The starting design was a 91-residue minibinder of three helices, modelled against a Tat pathway signal sequence domain protein from Fodinicurvata. Its first and third helices lay along the target's largely hydrophobic N-terminal helical stretch, while its first and second met an acidic patch of strands and loops.

Target sequence: MKRNKLLAMALSGLVTGGLAMSAAAQDDMEEAAPAEGVTLELNKLEQVDQTCRAYMLFKNDSGSDFDQFRLDLVLFDAEGVISRRIAIEAAPLETGRSTVKFFDFSEQQCADIDRMLVNGVSPCADASGEREDCADILELANRTEVEFYQ

Starting design: SLAFTRSMLNRAALMISIAAQIVALAAKEDEGKASKEEEERLRKLIERLERIHRRFVEAIEEHREGIPPKLLRAMINFAKGVKTFLKIAQQ

Computed backbone of the complex, before any changes:
């Protein structure tokens, strides 16, 4: 059997396996509180000269307007070495809105980013003052080939 | 935990996305239609899938005791599928 037919069959198995994982995860997720939080999607990485521009989509369904929502990001190279740690202010984030924001990593090739860790969210504040739970209400999504996780 | 489970689902989705790209490029390579850039892209995608797969397996072992049995089985089966996919892609 040719390699491309074997790969297509194996890919179909991966898709089926992913659905099985999602189904098996459902009980775990149903026991959690309803997801009223902030979704952060890493939407695109674009090479602009010597800068890697990250496009991030924030969807704020938390019920709170954030005046501070600072992401502590850590970038790793393919060898697993930290290449950069940077704080990015995502606020203002209005409840009920989606916002696209750009973040530039100067002197960075996008292709050299292996994975991106959201190490924390601090400072974080809404109208009631400082909050310590912002990392807990953050849900990550990813449309790039770079692993994006907490 | 919920955060761990979401992270693992995201990793699985990423691996599927990369695998789909590998299938497309491997088909071009097998037909002799892949440019040098596409051959290099294919090699880099396979290497990236290998790294994500390794981290996925490591995360299973690190958190094994806290993973519900049905989910653990599904994760292990998925990881085995990726290993098989990689073995074929590297032929």
């Amino acid at each position: 059997m040719k390699r491309n037919k074997l790969l297509a069959m194996a890919l179909s198995g991966l898709v089926t396996g992913g659905l099985a994982m999602s189904a098996a995860a459902q009980d775990d997720m149903e026991e959690a509180a309803p997801a009223e939080g902030v979704t952060l999607e890493l939407n695109k990485l674009e090479q602009v000269d010597q800068t890697c521009r990250a496009y991030m989509l924030f969807k704020n369904d938390s019920g709170s307007d954030f005046d501070q929502f600072r992401l502590d990001l850590v970038l790793f190279d393919a060898e697993g070495v930290i290449s950069r740690r940077i704080a990015i202010e995502a606020a203002p984030l209005e409840t009920g809105r989606s916002t696209v924001k750009f973040f530039d990593f100067s002197e960075q090739q996008c292709a050299d980013i292996d994975r991106m860790l959201v190490n924390g969210v601090s400072p974080c504040a809404d109208a009631s003052g400082e909050r310590e739970d912002c990392a807990d209400i953050l849900e990550l999504a990813n449309r790039t080939e770079v692993e994006f996780y907490q | 935990s919920l955060a761990f489970t979401r992270s693992m689902l995201n990793r699985a989705a990423l691996m599927i996305s990369i695998a789909a790209q590998i299938v497309a490029l491997a088909a071009k390579e097998d037909e002799g239609k892949a440019s040098k850039e596409e051959e290099e892209r294919l090699r880099k995608l396979i290497e990236r899938l290998e790294r994500i797969h390794r981290r996925f397996v490591e995360a299973i072992e690190e958190h094994r005791e806290g993973i519900p049995p049905k989910l653990l089985r599904a994760m292990i089966n998925f990881a085995k599928g990726v290993k098989t996919f990689l073995k074929i892609a590297q032929q």

The binder's Ile16, Phe78, Val82 and Phe85 gathered around target Leu14, and its Leu9, Phe56, Ala74 and Met75 around target Met21. Binder arginines 11, 41, 48, 51 and 55 formed salt bridges across target Asp114, Glu145 and Glu147. All structures and outcomes described here were computed, and none was confirmed by experiment.

The first design, p.Asp30Glu/p.Lys70Met, left predicted affinity about the same. In helix 1, binder Asp30 had formed a salt bridge with target Arg3, whereas the longer glutamate hydrogen-bonded to the backbone of target Asn4, perhaps an even trade. Position 70 in helix 3 only grazed target Ala24 with either side chain. Neither mutation was kept.

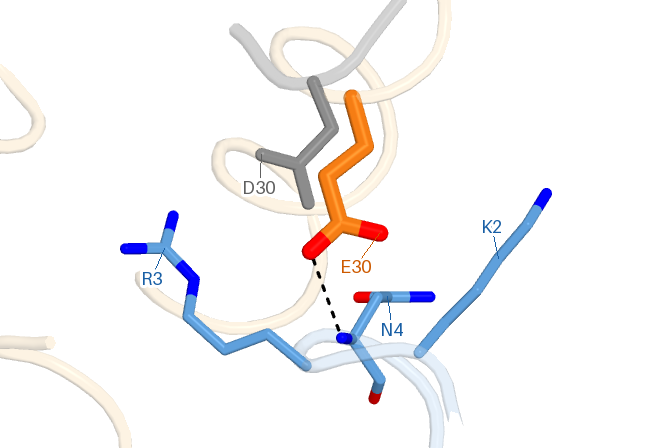
The p.Asp30Glu site beside target Lys2, Arg3 and Asn4, with the old side chain gray, the new one orange and target residues blue. In every panel, a dashed line is a polar contact in that particular model; the text counts only contacts that most of the models share.

With p.Arg48Ser, in helix 2, predicted affinity was essentially unchanged. The arginine had paired with target Asp114 and hydrogen-bonded to the target backbone at Ile113, Asp114 and Glu145. Serine made no lasting contact, so these bonds apparently added little net benefit. The starting design remained the best so far.

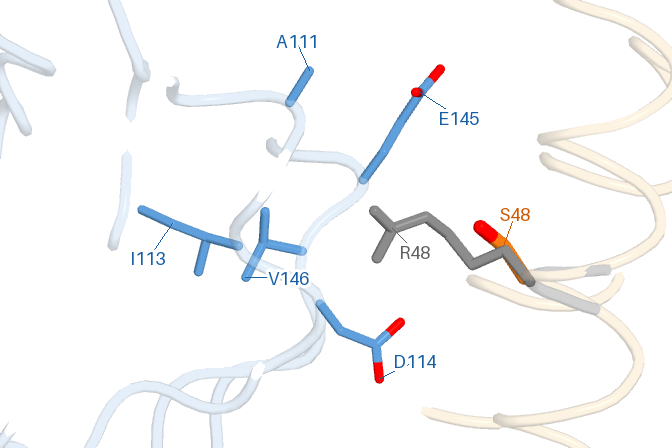
The p.Arg48Ser site with target Ile113, Asp114 and Glu145.

Predicted affinity rose with p.Ala27Glu/p.Glu29Arg, both in helix 1. Position 27 brushed target Asn4 before and after, while position 29 exchanged a salt bridge with target Arg3 for a like-charge approach, which hardly explains a gain. Nearby, binder Asp30 gained a hydrogen bond to target Asn4 and binder Ile88 settled against target Arg3, so local rearrangement may have helped. Both mutations were carried forward, their separate shares unknown.

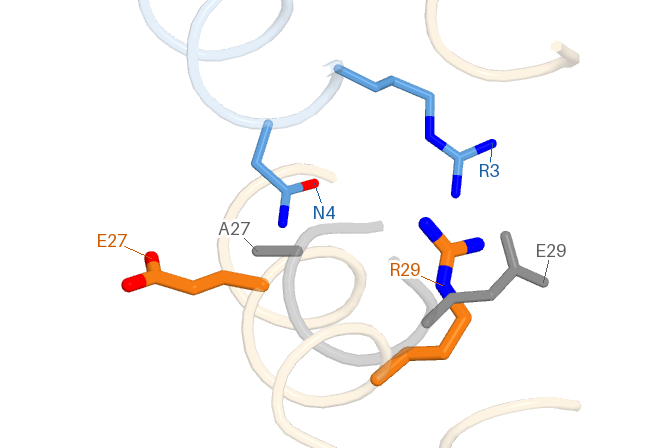
The p.Ala27Glu/p.Glu29Arg sites beside target Arg3 and Asn4.

On that background, p.Arg29Lys lowered predicted affinity. Lysine kept the positive charge but had no stable target contact, whereas arginine had stayed near target Arg3. Charge alone therefore did not account for the preference. Arginines can stack their flat guanidinium groups, though that remains a conjecture here. Arg29 stayed.

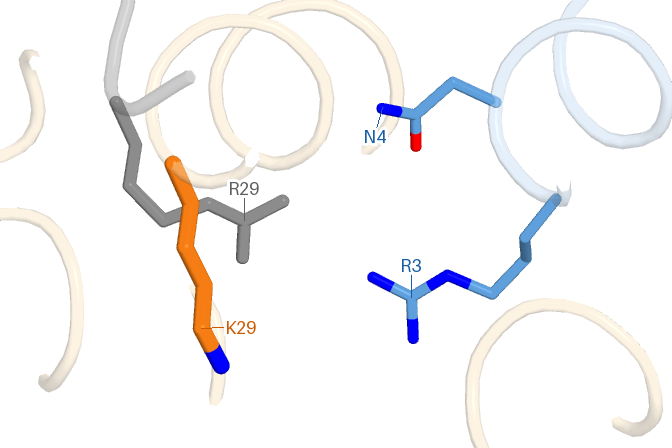
The p.Arg29Lys site beside target Arg3 and Asn4.

The helix 2 mutation p.Arg55His raised predicted affinity. Arginine had bridged target Asp114 and Glu147 but also sat close to the positive target Arg115. Histidine lay against Arg115 and Glu147 and hydrogen-bonded to the latter, so a mostly neutral ring plausibly eased repulsion while preserving contact. Binder Arg6 and Asn10 also reached target Glu139 and Leu140, respectively. This became the best design so far.

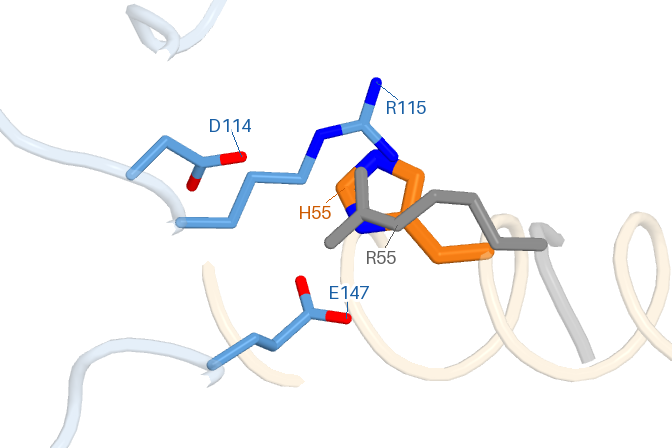
The p.Arg55His site among target Asp114, Arg115 and Glu147.

Predicted affinity fell sharply with p.Leu2Asn, at the start of helix 1. Leucine had rested on target Met29 and Ala32, while the polar asparagine scarcely reached Met29. The pose shifted, and binder Arg6 and Asn10 lost their hold on the target strand, suggesting that Leu2 was a hydrophobic anchor. It was retained.

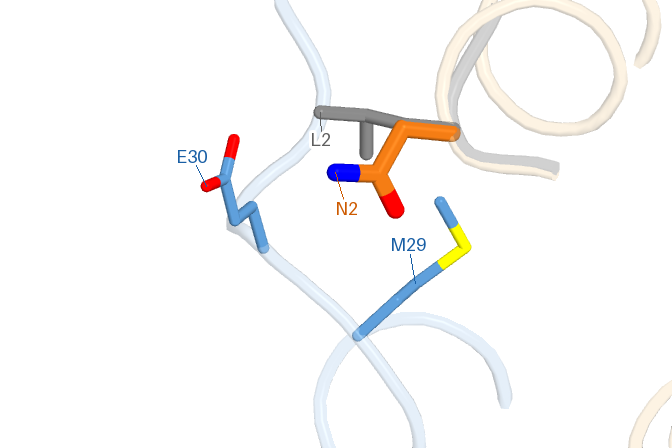
The p.Leu2Asn site near target Met29 and Glu30, with the old binder laid onto the new pose.

Next came p.Glu27Leu, and predicted affinity fell. Both side chains lay against target Asn4, so the contacts offered no clear reason. An acid may simply suit the target's polar, positively charged N-terminus better than leucine does. Glu27 was kept.

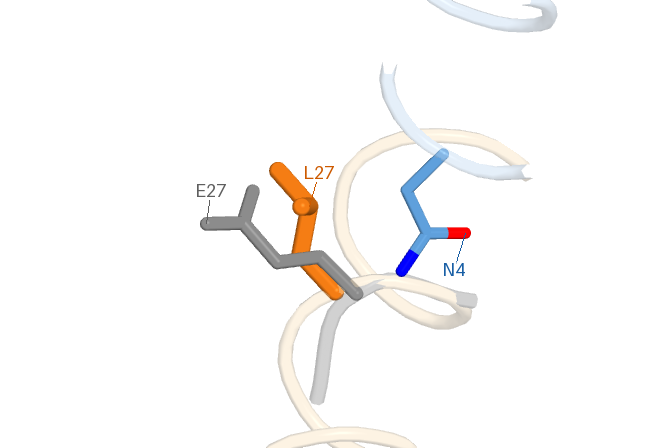
The p.Glu27Leu site next to target Asn4.

In helix 3, p.Leu71Ala brought a large fall in predicted affinity. Leucine had covered target Ala24 and Ala25, whereas alanine only skimmed Ala24 and Asp28. Such small target residues probably need a sizeable nonpolar partner to close the gap between helices. Binder Arg48 also lost contacts, and the mutation was dropped.

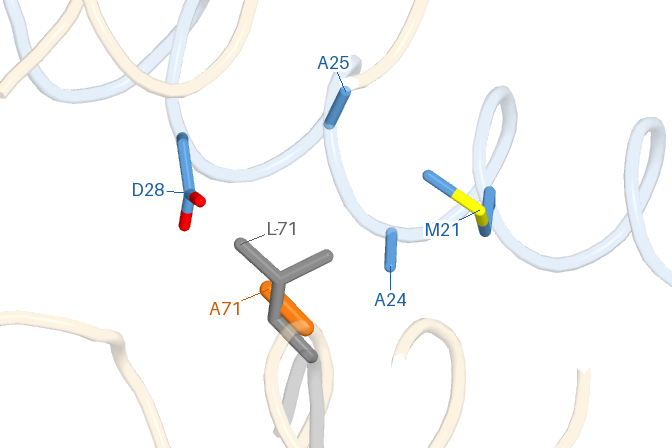
The p.Leu71Ala site facing target Met21, Ala24, Ala25 and Asp28.

The design with p.Ala3Pro had much lower predicted affinity and was set aside. Either residue touched target Gln150, leaving the result unexplained by that contact. Proline restricts the backbone and lacks an amide hydrogen, so it may have altered how the start of helix 1 sat.

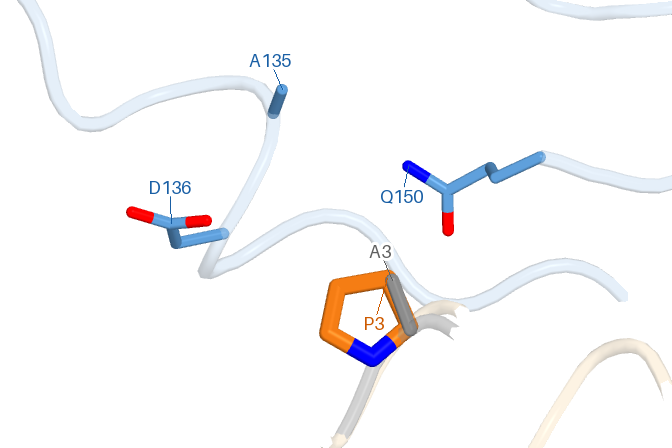
The p.Ala3Pro site near target Ala135, Asp136 and Gln150.

After p.Phe56Val/p.Phe85Leu, predicted affinity fell steeply. In helix 2, valine no longer reached target Met21. In helix 3, leucine kept target Ala10 and Leu11 but gave up Leu7 and Leu14. The aromatic rings presumably covered this hydrophobic surface more fully, although the loss could not be assigned to either mutation alone. Both phenylalanines stayed.

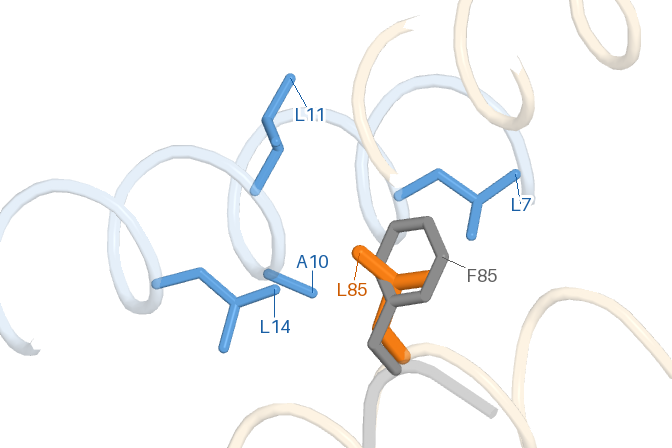
The p.Phe85Leu site against target Leu7, Ala10, Leu11 and Leu14.

The mutation p.Ala74Trp, in helix 3, lowered predicted affinity greatly. Tryptophan kept alanine's contact with target Met21 and added Ala20, but binder Asn10 lost its hydrogen bond to target Leu140, and binder Arg41 its salt bridge to target Glu145. The bulky ring may have disturbed the wider fit, and it was not kept.

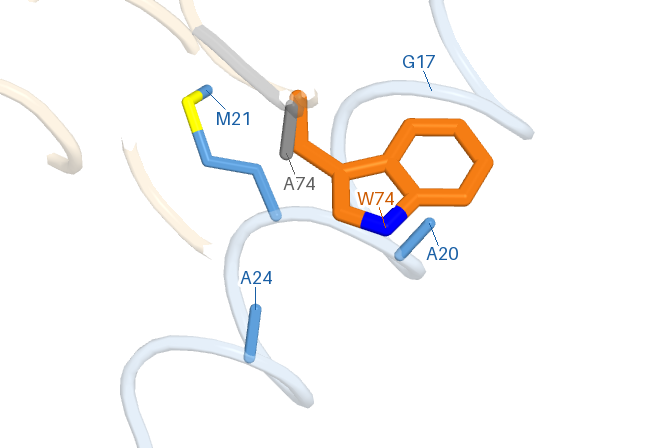
The p.Ala74Trp site by target Gly17, Ala20, Met21 and Ala24, with the old binder laid onto the new pose.

A large fall in predicted affinity followed p.Leu14Ala/p.Ile88Val. Binder Leu14, in helix 1, had lain across target Glu145 and Glu147, and alanine held neither. Binder Arg11 also lost target Glu147 and Tyr149. In helix 3, Val88 still met target Leu6 and Leu7, which made position 14 the likelier cause without isolating it. Both mutations were discarded.

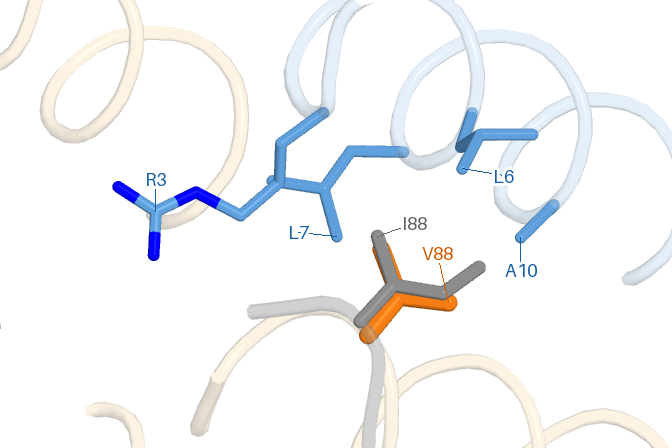
The p.Ile88Val site with target Arg3, Leu6, Leu7 and Ala10.

With p.Ser7Asp, in helix 1, predicted affinity rose. Like serine, aspartate leaned on target Tyr149 and hydrogen-bonded to the backbone of target Gln150, so its own contacts did not explain the gain. Binder Thr5 newly met target Met29, possibly reflecting better seating of the helix. This became the best design so far.

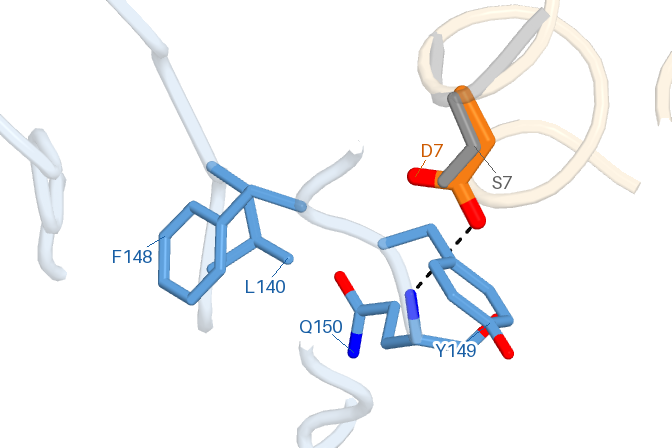
The p.Ser7Asp site beside target Leu140, Phe148, Tyr149 and Gln150.

Predicted affinity dropped far with p.Thr5Leu/p.Arg41Asn. In helix 1, leucine made only glancing contact with target Asp28 and Met29, where threonine had fitted against Met29. In helix 2, neutral asparagine lost the salt bridge to target Glu145. Binder residues 3, 6 and 7 shed contacts too, and new salt bridges from binder Arg48 and Arg54 evidently did not compensate. Either mutation could have been responsible, and neither was kept.

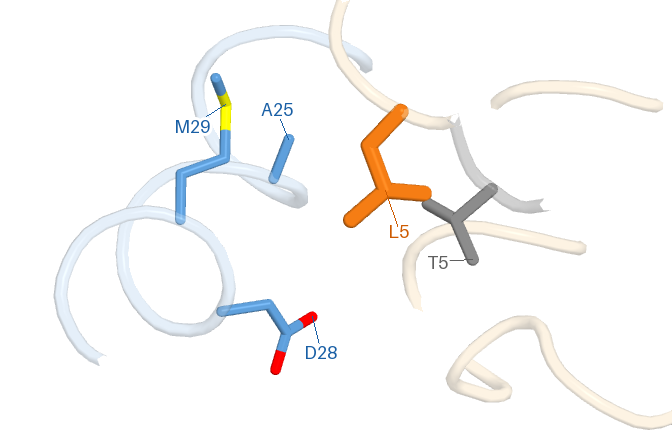
The p.Thr5Leu site facing target Ala25, Asp28 and Met29.

The mutation p.Arg48Trp sent predicted affinity sharply down. Tryptophan lost all of arginine's bonds to target Ile113, Asp114 and Glu145, but so had serine, without penalty, in the starting design. The ring's bulk or the changed background was therefore a likelier cause, especially as binder Ala3, Thr5 and Arg6 lost contacts as well. Arg48 remained.

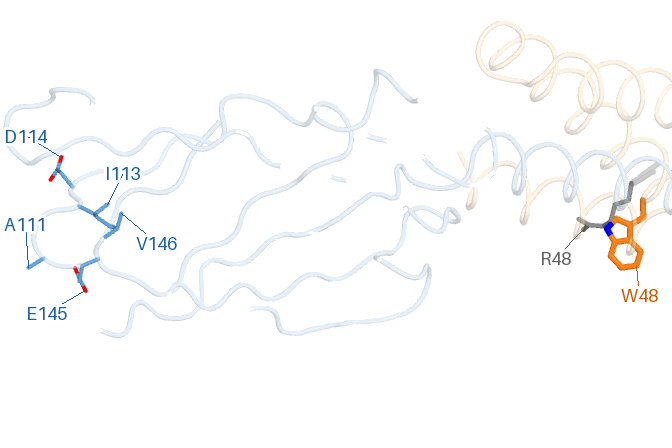
The p.Arg48Trp site with target Ile113, Asp114 and Glu145.

The reversion p.His55Arg lowered predicted affinity. Arginine regained its salt bridges to target Asp114 and Glu147, along with its closeness to target Arg115, and binder Ile52 lost touch with Glu147. This supported the inference that a compact, mostly neutral side chain suited this mixed-charge site, and His55 stayed.

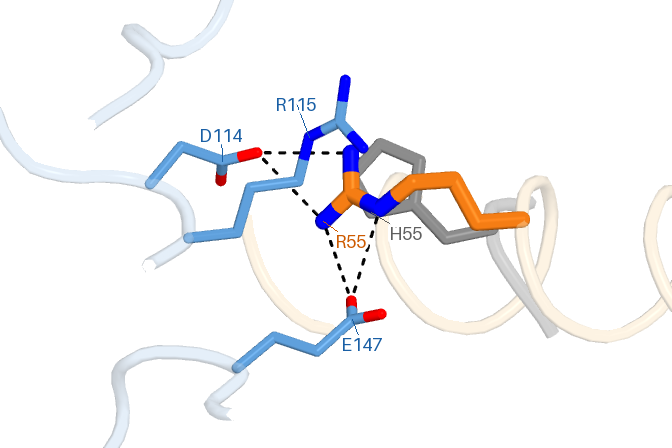
The p.His55Arg site among target Asp114, Arg115 and Glu147.

With p.Asp30Lys, predicted affinity fell a long way. Aspartate had formed a salt bridge with target Arg3 and a hydrogen bond with target Asn4. Lysine lost both and sat near the like charge of target Lys2. Since glutamate had been tolerated within a double mutation, the sign of the charge probably mattered most. Asp30 was retained.

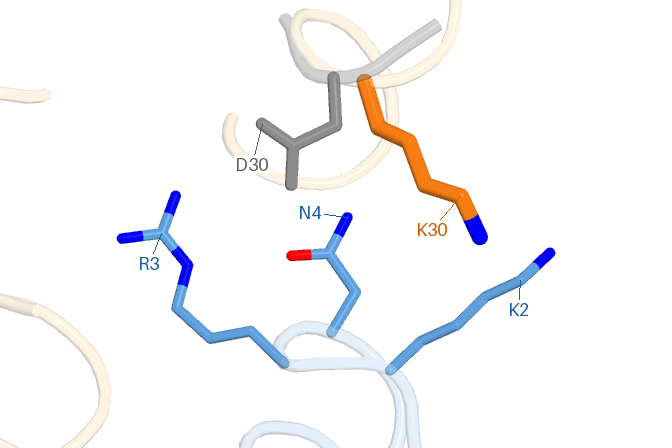
The p.Asp30Lys site beside target Lys2, Arg3 and Asn4.

The best design overall carried p.Ser7Asp/p.Ala27Glu/p.Glu29Arg/p.Arg55His. Its predicted affinity was far above that of the start, and its interface was modelled with confidence.

Final design: SLAFTRDMLNRAALMISIAAQIVALAEKRDEGKASKEEEERLRKLIERLERIHRHFVEAIEEHREGIPPKLLRAMINFAKGVKTFLKIAQQ

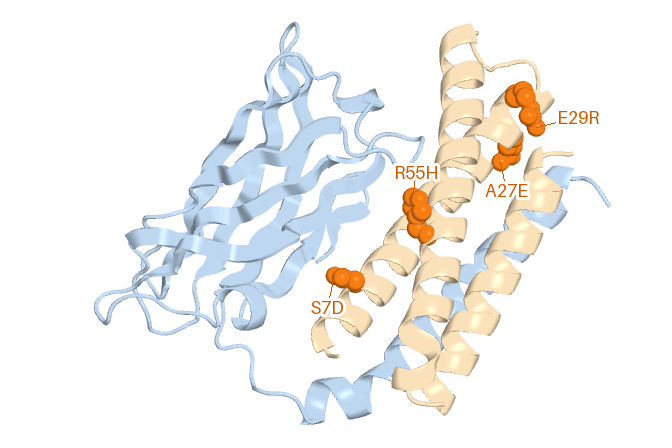
The final complex, with the target pale blue, the binder pale orange and the side chains that differ from the start as orange spheres.

Along the target's helical stretch, the predictions favored substantial hydrophobic side chains at binder Leu2 and Leu71, the aromatic pair Phe56 and Phe85 (tested only together), and a small residue at 74. Binder Leu9, Ile16, Met75, Phe78 and Val82 completed that surface but were never varied. Near the target's basic N-terminus, they favored acids at binder positions 27 and 30, with arginine over lysine at 29. Against the strands and loops, they preferred binder Asp7 and His55, while Leu14 and Arg41, like Thr5 against the target's helix, were supported only by double mutations. They disfavored shrinking the hydrophobic anchors or making them polar, proline at 3, tryptophan at 48 or 74, and positive charge at 30 or 55.